User: The target is a putative tRNA (cytidine(34)-2'-O)-methyltransferase from bacteria, and the binder is a nanobody.

Target sequence: MTINVVLYQPEIPANTGNIARTCAATDTKLHLIRPLGFSTDDKMLRRAGLDYWQYVDITYYDSIEAFFEQTDGTYYLLTKFGSKTHTSQDFTDTNENHYFIFGKETTGLPGWVKDKYENTALRIPMNDNVRALNLSNTAAILIYEALRQQNYPGLS

Starting nanobody, the first parent sequence: QVQLQESGGGLVQAGGSLRLSCAASGTTYSIDYMGWYRQAPGKERELVASISIDGGPFYADSVKGRFTISRDNAKNTVYLQMNSLKPEDTAVYYCAVFIPKRDGLYEYDLYWGQGTQVTVSS

In silico complex, binder last:
Amino acid sequence: MTINVVLYQPEIPANTGNIARTCAATDTKLHLIRPLGFSTDDKMLRRAGLDYWQYVDITYYDSIEAFFEQTDGTYYLLTKFGSKTHTSQDFTDTNENHYFIFGKETTGLPGWVKDKYENTALRIPMNDNVRALNLSNTAAILIYEALRQQNYPGLS
Amino acid sequence: QVQLQESGGGLVQAGGSLRLSCAASGTTYSIDYMGWYRQAPGKERELVASISIDGGPFYADSVKGRFTISRDNAKNTVYLQMNSLKPEDTAVYYCAVFIPKRDGLYEYDLYWGQGTQVTVSS
Repeated sequence: MTINVVLYQPEIPANTGNIARTCAATDTKLHLIRPLGFSTDDKMLRRAGLDYWQYVDITYYDSIEAFFEQTDGTYYLLTKFGSKTHTSQDFTDTNENHYFIFGKETTGLPGWVKDKYENTALRIPMNDNVRALNLSNTAAILIYEALRQQNYPGLS
Repeated sequence: QVQLQESGGGLVQAGGSLRLSCAASGTTYSIDYMGWYRQAPGKERELVASISIDGGPFYADSVKGRFTISRDNAKNTVYLQMNSLKPEDTAVYYCAVFIPKRDGLYEYDLYWGQGTQVTVSS
């Protein structure tokens, strides 16, 4: 399918592990941009088990520039103040690659990335009872909104 | 202001044990993740262990089975029990805490302790 999750220099192992599990369950492609704040090849993958690993399509990149050079499609940022709600964006085109880009848990995305893709920055509506959502929950919300719009291709 | 108070470092012989502690104060928000990092001379700072507010731990391969991380949420304190210490464990150990960022969707402010020296002699 055409749904892709991109993690820029993730720092918290539990977030990346939970996102990988969701990707495995949904045939979502996972893109990891180095450096990671933890070792990935021994821990997360072994803890997720061989069952999850065989179903996750993971690609690593040495920089976000390399990611953009090696991919083509529509790129969406998920931020607190994105100009569009996640449901207002059209993800129905199954011939287009849709990339949901998430920044570091501490510093987010580089400024030039935020500036360039401002027009496709999305937000998830929320009240102000909490400061933030967990990164893995925000990724799951986006994945399933895109799947909902595509009528869950290949899923039951 | 968030402040981190570290204690428990020192000099120990190989095979020995130390217990590090780090108490966080100056925040009314939950501390979603707490952890310990270390930096040996000439090397990059690396994650040793972290623990979520729900108690789920993560350990680097080099310390798994020898170190135990725990937290006391009522005291906002994280502990690192270091057993079977090796000379390779010699480093400055830094406490780190992740507190939800005010203007972020999923981002955290990261705060560091001043570091405590752990030296393991042969």

Everything discussed here, structures and outcomes alike, is computed by a structure prediction model, and no experiment has tested it. Residues are numbered sequentially along each chain.

Round 1 is D103L/G104H, two neighbours in CDR3. In the parent sequence, D103 packs against the target's F81, and G104 only grazes the target's K80, R131 and A132. True or false: D103L/G104H is predicted to strengthen binding to the target.

Expert: False; predicted binding gets weaker, so the parent sequence stays. L103 still rests on F81 and H104 still only grazes the same three residues. The contacts therefore don't explain the drop, and the pair can't be separated.

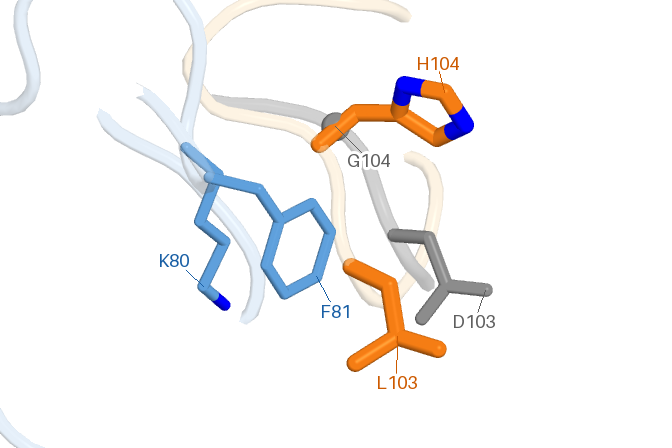
D103L/G104H near the target's K80 and F81, with the old side chains in gray, the new ones in orange and the target's residues in blue. Throughout, dashed lines are the polar contacts of just the one model drawn; the description keeps to bonds found in a majority of the models.

User: Round 2 is F98N/L105Q, also in CDR3. F98 packs on the target's I12 and T106. L105 sits among the target's L78, T79, K80, L133 and T138, and its backbone hydrogen-bonds with the backbone of L133. Does the binder bind the target better with F98N/L105Q, according to the prediction?

Expert: No, much worse, and the parent sequence is kept. The model can't place the variant on the target with any confidence, so there are no new contacts to read. A likely reason is that both mutations put a polar side chain where a greasy one was packed, though the round can't say which hurts more.

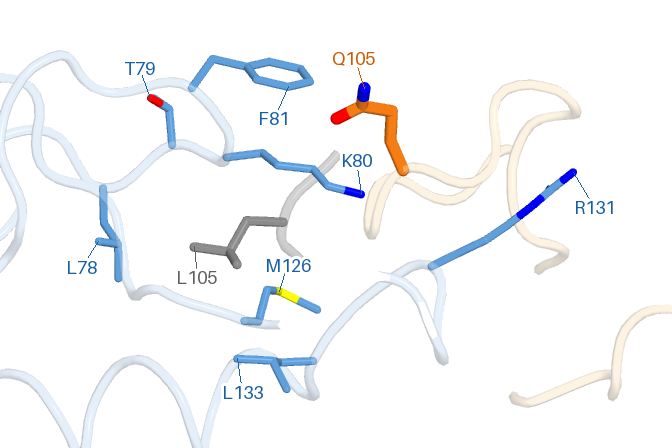
L105Q laid onto the earlier design's pose, near the target's L78, T79, K80, F81, M126, R131 and L133.

User: Round 3 returns to L105 with L105P/Y108A. Y108, further along CDR3, packs on the target's I12 and E105 and pairs with E105 backbone to backbone. True or false: the L105P/Y108A variant is predicted to bind the target less tightly than the parent sequence does.

Expert: True, it is predicted to bind far less tightly, and it is dropped. Again the model settles on no reliable placement. Proline is smaller than leucine and restricts the backbone, which may upset both the packing and the pairing with L133. Y108A also removes a large ring, so the blame may be shared.

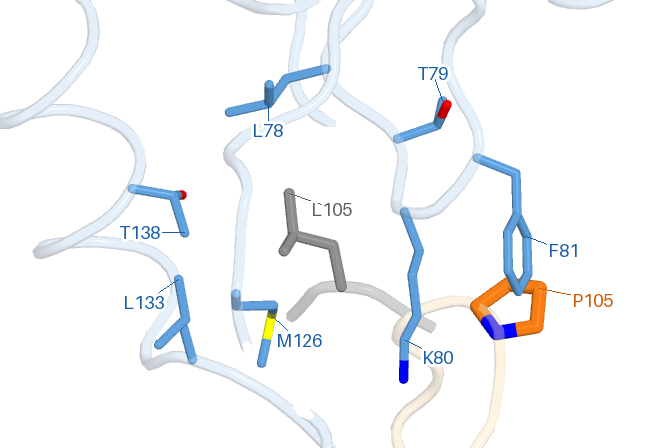
L105P laid onto the earlier design's pose, near the target's L78, T79, K80, F81, M126, L133 and T138.

User: Round 4 is a single mutation, K101Q. K101 is in CDR3, and its side chain hydrogen-bonds to the backbone of the target's T106. What's K101Q likely to do to binding?

Expert: Likely diminish it, and by a lot in the prediction, so K101 stays. Q101 has no lasting contact with the target, and the whole binder shifts. Y29 comes away from the target's R131, and Y33 loses its hydrogen bond to the target's N134. Glutamine is shorter and uncharged, so it may not replace what lysine does here.

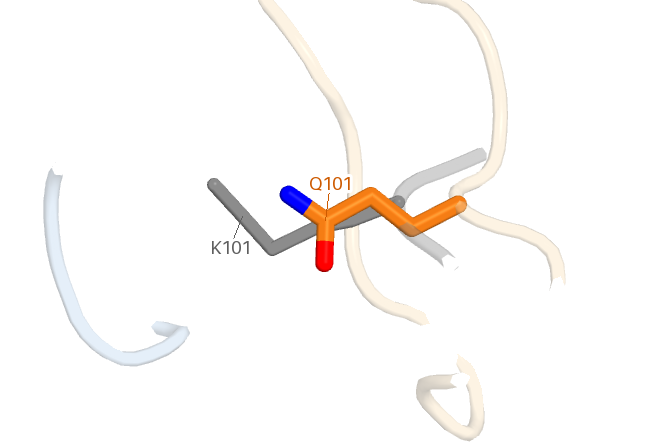
K101Q, with the old binder laid onto the new pose; no target residue is close enough to be drawn.

User: Round 5 revisits position 104 with G104S alone. G104 still only grazes the target's K80, R131 and A132. If the G104S variant were made, would it be expected to lose grip on the target?

Expert: No, its predicted grip tightens, and G104S joins the parent sequence. S104 grazes the same three residues, so the contacts don't account for the gain. One possibility is that serine leaves this stretch of the loop less flexible than glycine does.

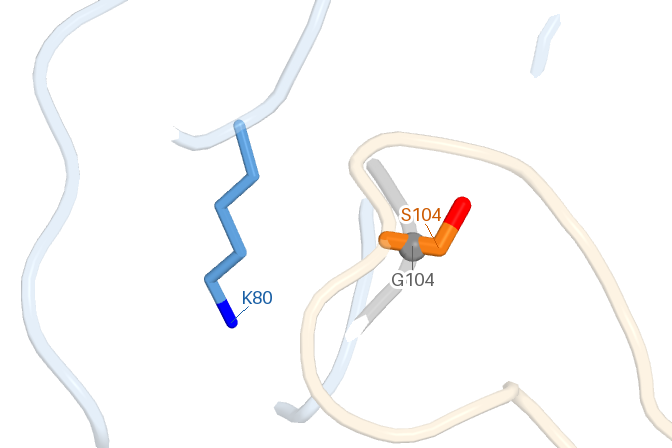
G104S near the target's K80.

User: Round 6 is P100R, early in CDR3. P100 packs on the target's R131, and its backbone hydrogen-bonds to that same residue. True or false: P100R is predicted to strengthen binding to the target.

Expert: False; predicted binding gets far weaker, and P100 is retained. The model finds no dependable placement for the variant. The mutation sets a long, positively charged side chain beside the positively charged R131, so repulsion is a plausible cause.

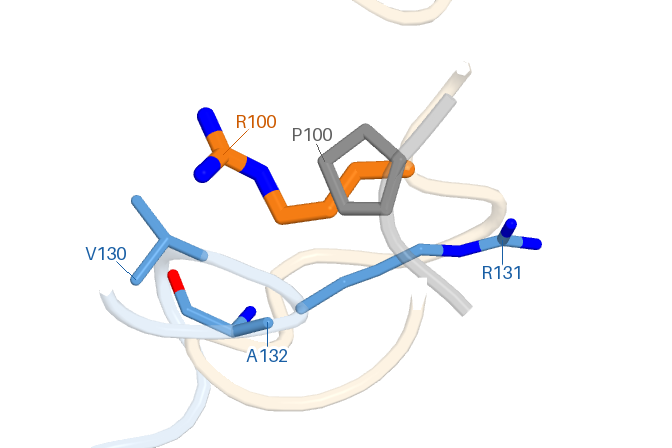
P100R laid onto the earlier design's pose, near the target's V130, R131 and A132.

User: Round 7 is L105A/E107D. L105 has the greasy contacts and backbone pairing described earlier, while E107 packs on the target's E105. Does the binder bind the target better with L105A/E107D, according to the prediction?

Expert: No, much worse, and neither mutation is kept. D107 picks up a hydrogen bond to the target's N134, but A105 has no stable contact and the pose moves. Y106 also loses its hold on the target's F102 and G103. Alanine is probably too small to fill leucine's place, although E107D changed at the same time.

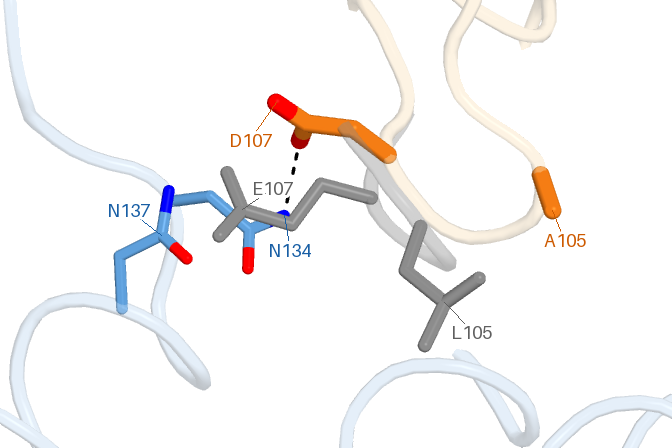
L105A/E107D, with the old binder laid onto the new pose, near the target's N134 and N137.

User: Round 8 is R102K/L110R. R102, in CDR3, lies near the target's R131, positive beside positive. L110, at the end of CDR3, packs on the target's T106. True or false: the R102K/L110R variant is predicted to bind the target less tightly than the parent sequence does.

Expert: False; it is predicted to bind more tightly, and both mutations are carried forward. R110 still packs on T106 and adds a salt bridge with the target's E11. K102 now packs on R131, and L105 gains the target's I124. The new pairing of opposite charges is the likeliest help, but R102K may contribute too.

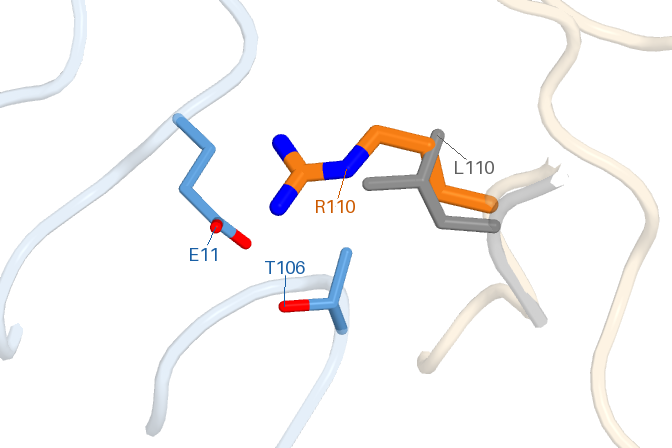
L110R near the target's E11 and T106.

User: Round 9 is Y106L. Y106, in CDR3, packs on the target's F102 and L135, and its side chain hydrogen-bonds to the backbone of the target's G103. What's Y106L likely to do to binding?

Expert: Likely diminish it, with a large predicted loss, so Y106 stays. L106 still packs on F102 and L135 and even reaches the target's T138, but the hydrogen bond to G103 is gone. Leucine has no polar group to make one, which probably matters more than the extra greasy contact.

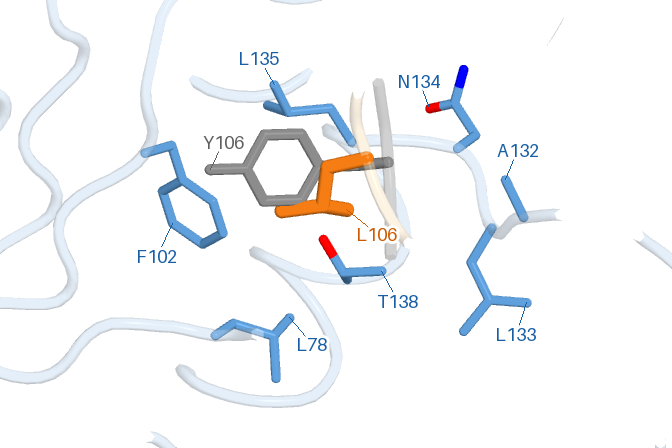
Y106L near the target's L78, F102, A132, L133, N134, L135 and T138.

User: Round 10 is Y29S/E107S. Y29, in CDR1, packs on the target's R131, and E107, in CDR3, packs on the target's E105. If the Y29S/E107S variant were made, would it be expected to lose grip on the target?

Expert: Yes, its predicted grip loosens, and the parent sequence stands. S29 merely skims R131, and S107 is just as marginal beside the target's K104, E105 and A132. Serine is probably too small to keep up either contact, but the two losses can't be weighed separately.

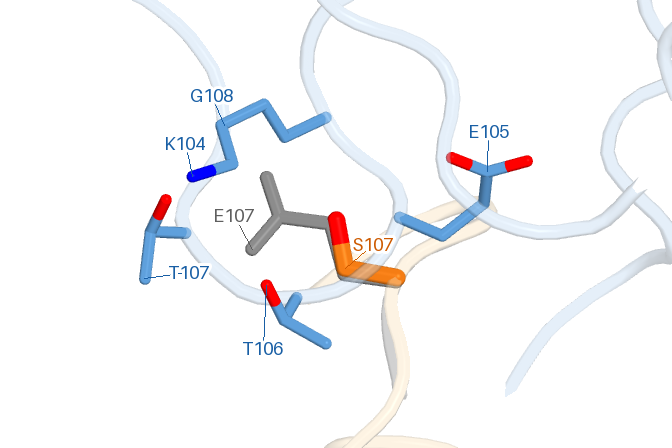
E107S near the target's K104, E105, T106, T107 and G108.

User: Round 11 is F58L/S104N. F58, in CDR2, packs on the target's P13 and M44. S104 grazes the target's K80, R131 and A132. True or false: F58L/S104N is predicted to strengthen binding to the target.

Expert: False; predicted binding gets far weaker, and both mutations are discarded. L58 keeps P13 but swaps M44 for the target's A14, while N104 grazes the same residues as before. Losing the broad aromatic ring at 58 may be part of the cause, but S104N can't be ruled out.

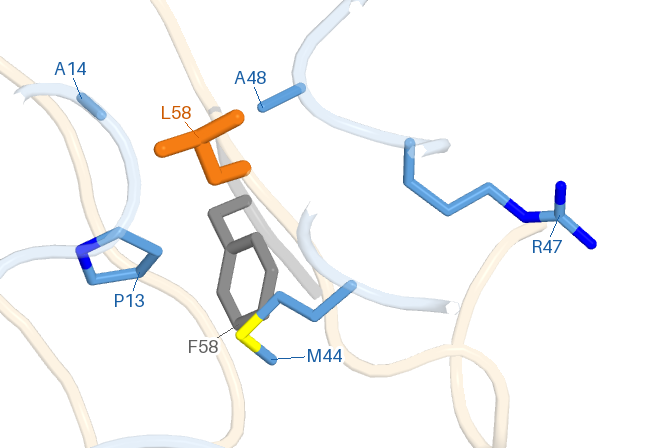
F58L near the target's P13, A14, M44, R47 and A48.

User: Round 12 is Y29W/I99V. Y29 packs on the target's R131, and I99, in CDR3, only grazes that residue. Does the binder bind the target better with Y29W/I99V, according to the prediction?

Expert: No, about the same, so the parent sequence doesn't change. W29 packs on R131 and also on the target's V130, while V99 has no steady contact. One large aromatic ring replaces another at 29, which may be why so little changes overall.

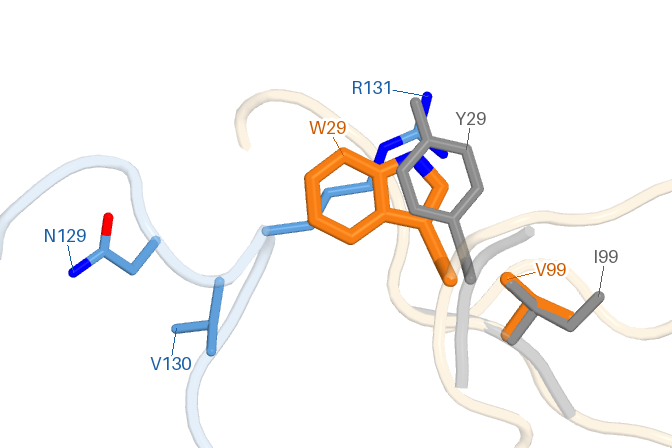
Y29W/I99V near the target's N129, V130 and R131.

User: Round 13 is E107H/Y108Q. E107 packs on the target's E105, negative near negative. Y108 packs on the target's I12 and E105 and pairs with E105 backbone to backbone. True or false: the E107H/Y108Q variant is predicted to bind the target less tightly than the parent sequence does.

Expert: False; it is predicted to bind more tightly, and both mutations join the parent sequence. H107 hydrogen-bonds to the backbone of the target's K104 and E105. Q108 gives up the side-chain packing but keeps its backbone pairing. K101 loses its hydrogen bond to T106, so the gain comes despite a cost. The likely reason is that histidine swaps a negative charge near E105 for new hydrogen bonds.

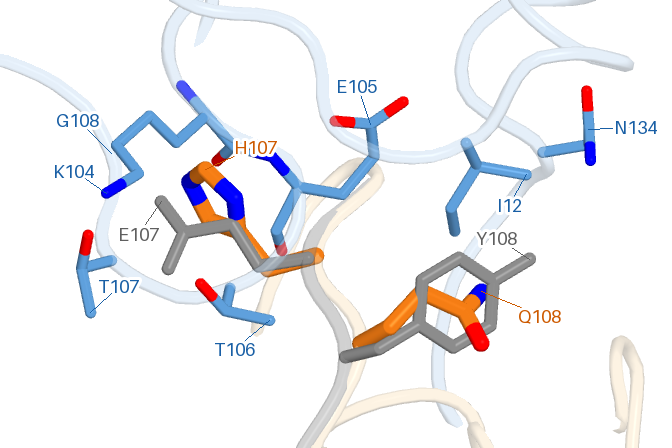
E107H/Y108Q near the target's I12, K104, E105, T106, T107, G108 and N134.

User: Round 14 is Y106W. Y106 still packs on the target's F102 and L135 and hydrogen-bonds to the backbone of G103. What's Y106W likely to do to binding?

Expert: Likely diminish it, so Y106 remains. W106 packs on more of the target, touching F102, G103, L135 and T138, yet the hydrogen bond to G103 disappears. As with leucine, added packing doesn't seem to make up for that loss.

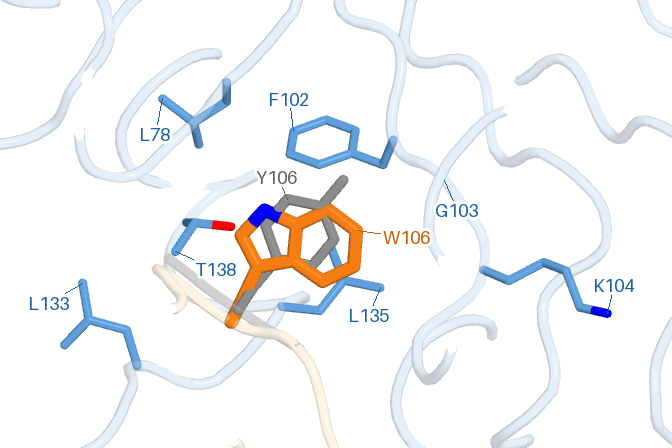
Y106W near the target's L78, F102, G103, K104, L133, L135 and T138.

User: Round 15 is S104G/Q108Y, which puts the starting residues back at both positions. S104 grazes the target's K80, R131 and A132, and Q108 pairs with E105 through its backbone. If the S104G/Q108Y variant were made, would it be expected to lose grip on the target?

Expert: Yes, its predicted grip loosens, and the mutations are not adopted. Y108 regains the target's I12 and keeps the backbone pairing, but G104 has no steady contact and H107 loses its hydrogen bond to E105. That last loss may contribute. The result also agrees with round 5, where serine alone did better than glycine, though Q108Y may share the blame here.

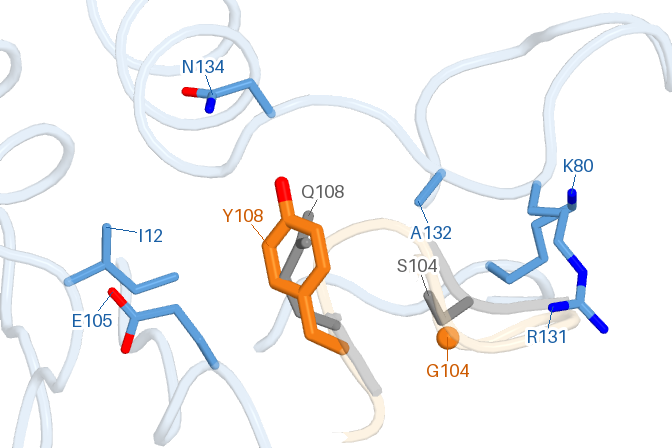
S104G/Q108Y near the target's I12, K80, E105, R131, A132 and N134.

User: Which sequence is best overall, and what does this target want from a binder?

Expert: The best is the parent sequence left by round 13, predicted to bind far better than the starting nanobody. It carries R102K, G104S, E107H, Y108Q and L110R.

Final nanobody: QVQLQESGGGLVQAGGSLRLSCAASGTTYSIDYMGWYRQAPGKERELVASISIDGGPFYADSVKGRFTISRDNAKNTVYLQMNSLKPEDTAVYYCAVFIPKKDSLYHQDRYWGQGTQVTVSS

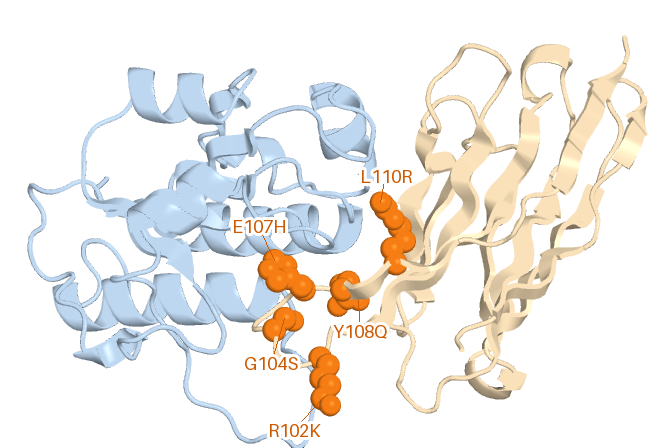
The whole final complex, with the target in pale blue, the binder in pale orange and the side chains that differ from the start as orange spheres.

The predictions favor a CDR3 that does most of the work. Position 105 wants a leucine in the greasy pocket around the target's L78, I124 and T138. Glutamine, proline and alanine all came with large losses, though always beside a second mutation. Position 106 wants tyrosine, which both packs and hydrogen-bonds to G103; leucine and tryptophan, each tested alone, pack but lose that bond.

Lysine at 101 and proline at 100 are also best kept, since changing either alone is predicted to be very costly. Near the target's R131, avoid adding an arginine at 100, though a lysine at 102 is tolerated. Serine suits 104 better than glycine, for reasons the contacts don't show.

At the edge of CDR3, arginine at 110 can pair with the target's E11, and histidine at 107 can hydrogen-bond to the backbone near E105. Both arrived with partners, so their separate shares are unknown. At 108, glutamine is acceptable as long as the backbone pairing with E105 survives.

Outside CDR3, a large aromatic at 29 suits R131, with tyrosine and tryptophan about equal, while serine looks too small. Phenylalanine at 58 is the safer choice against P13, as leucine came with a large loss in a paired change. Above all, avoid polar or undersized side chains in the greasy pocket, and don't trade a hydrogen bond for a little more packing.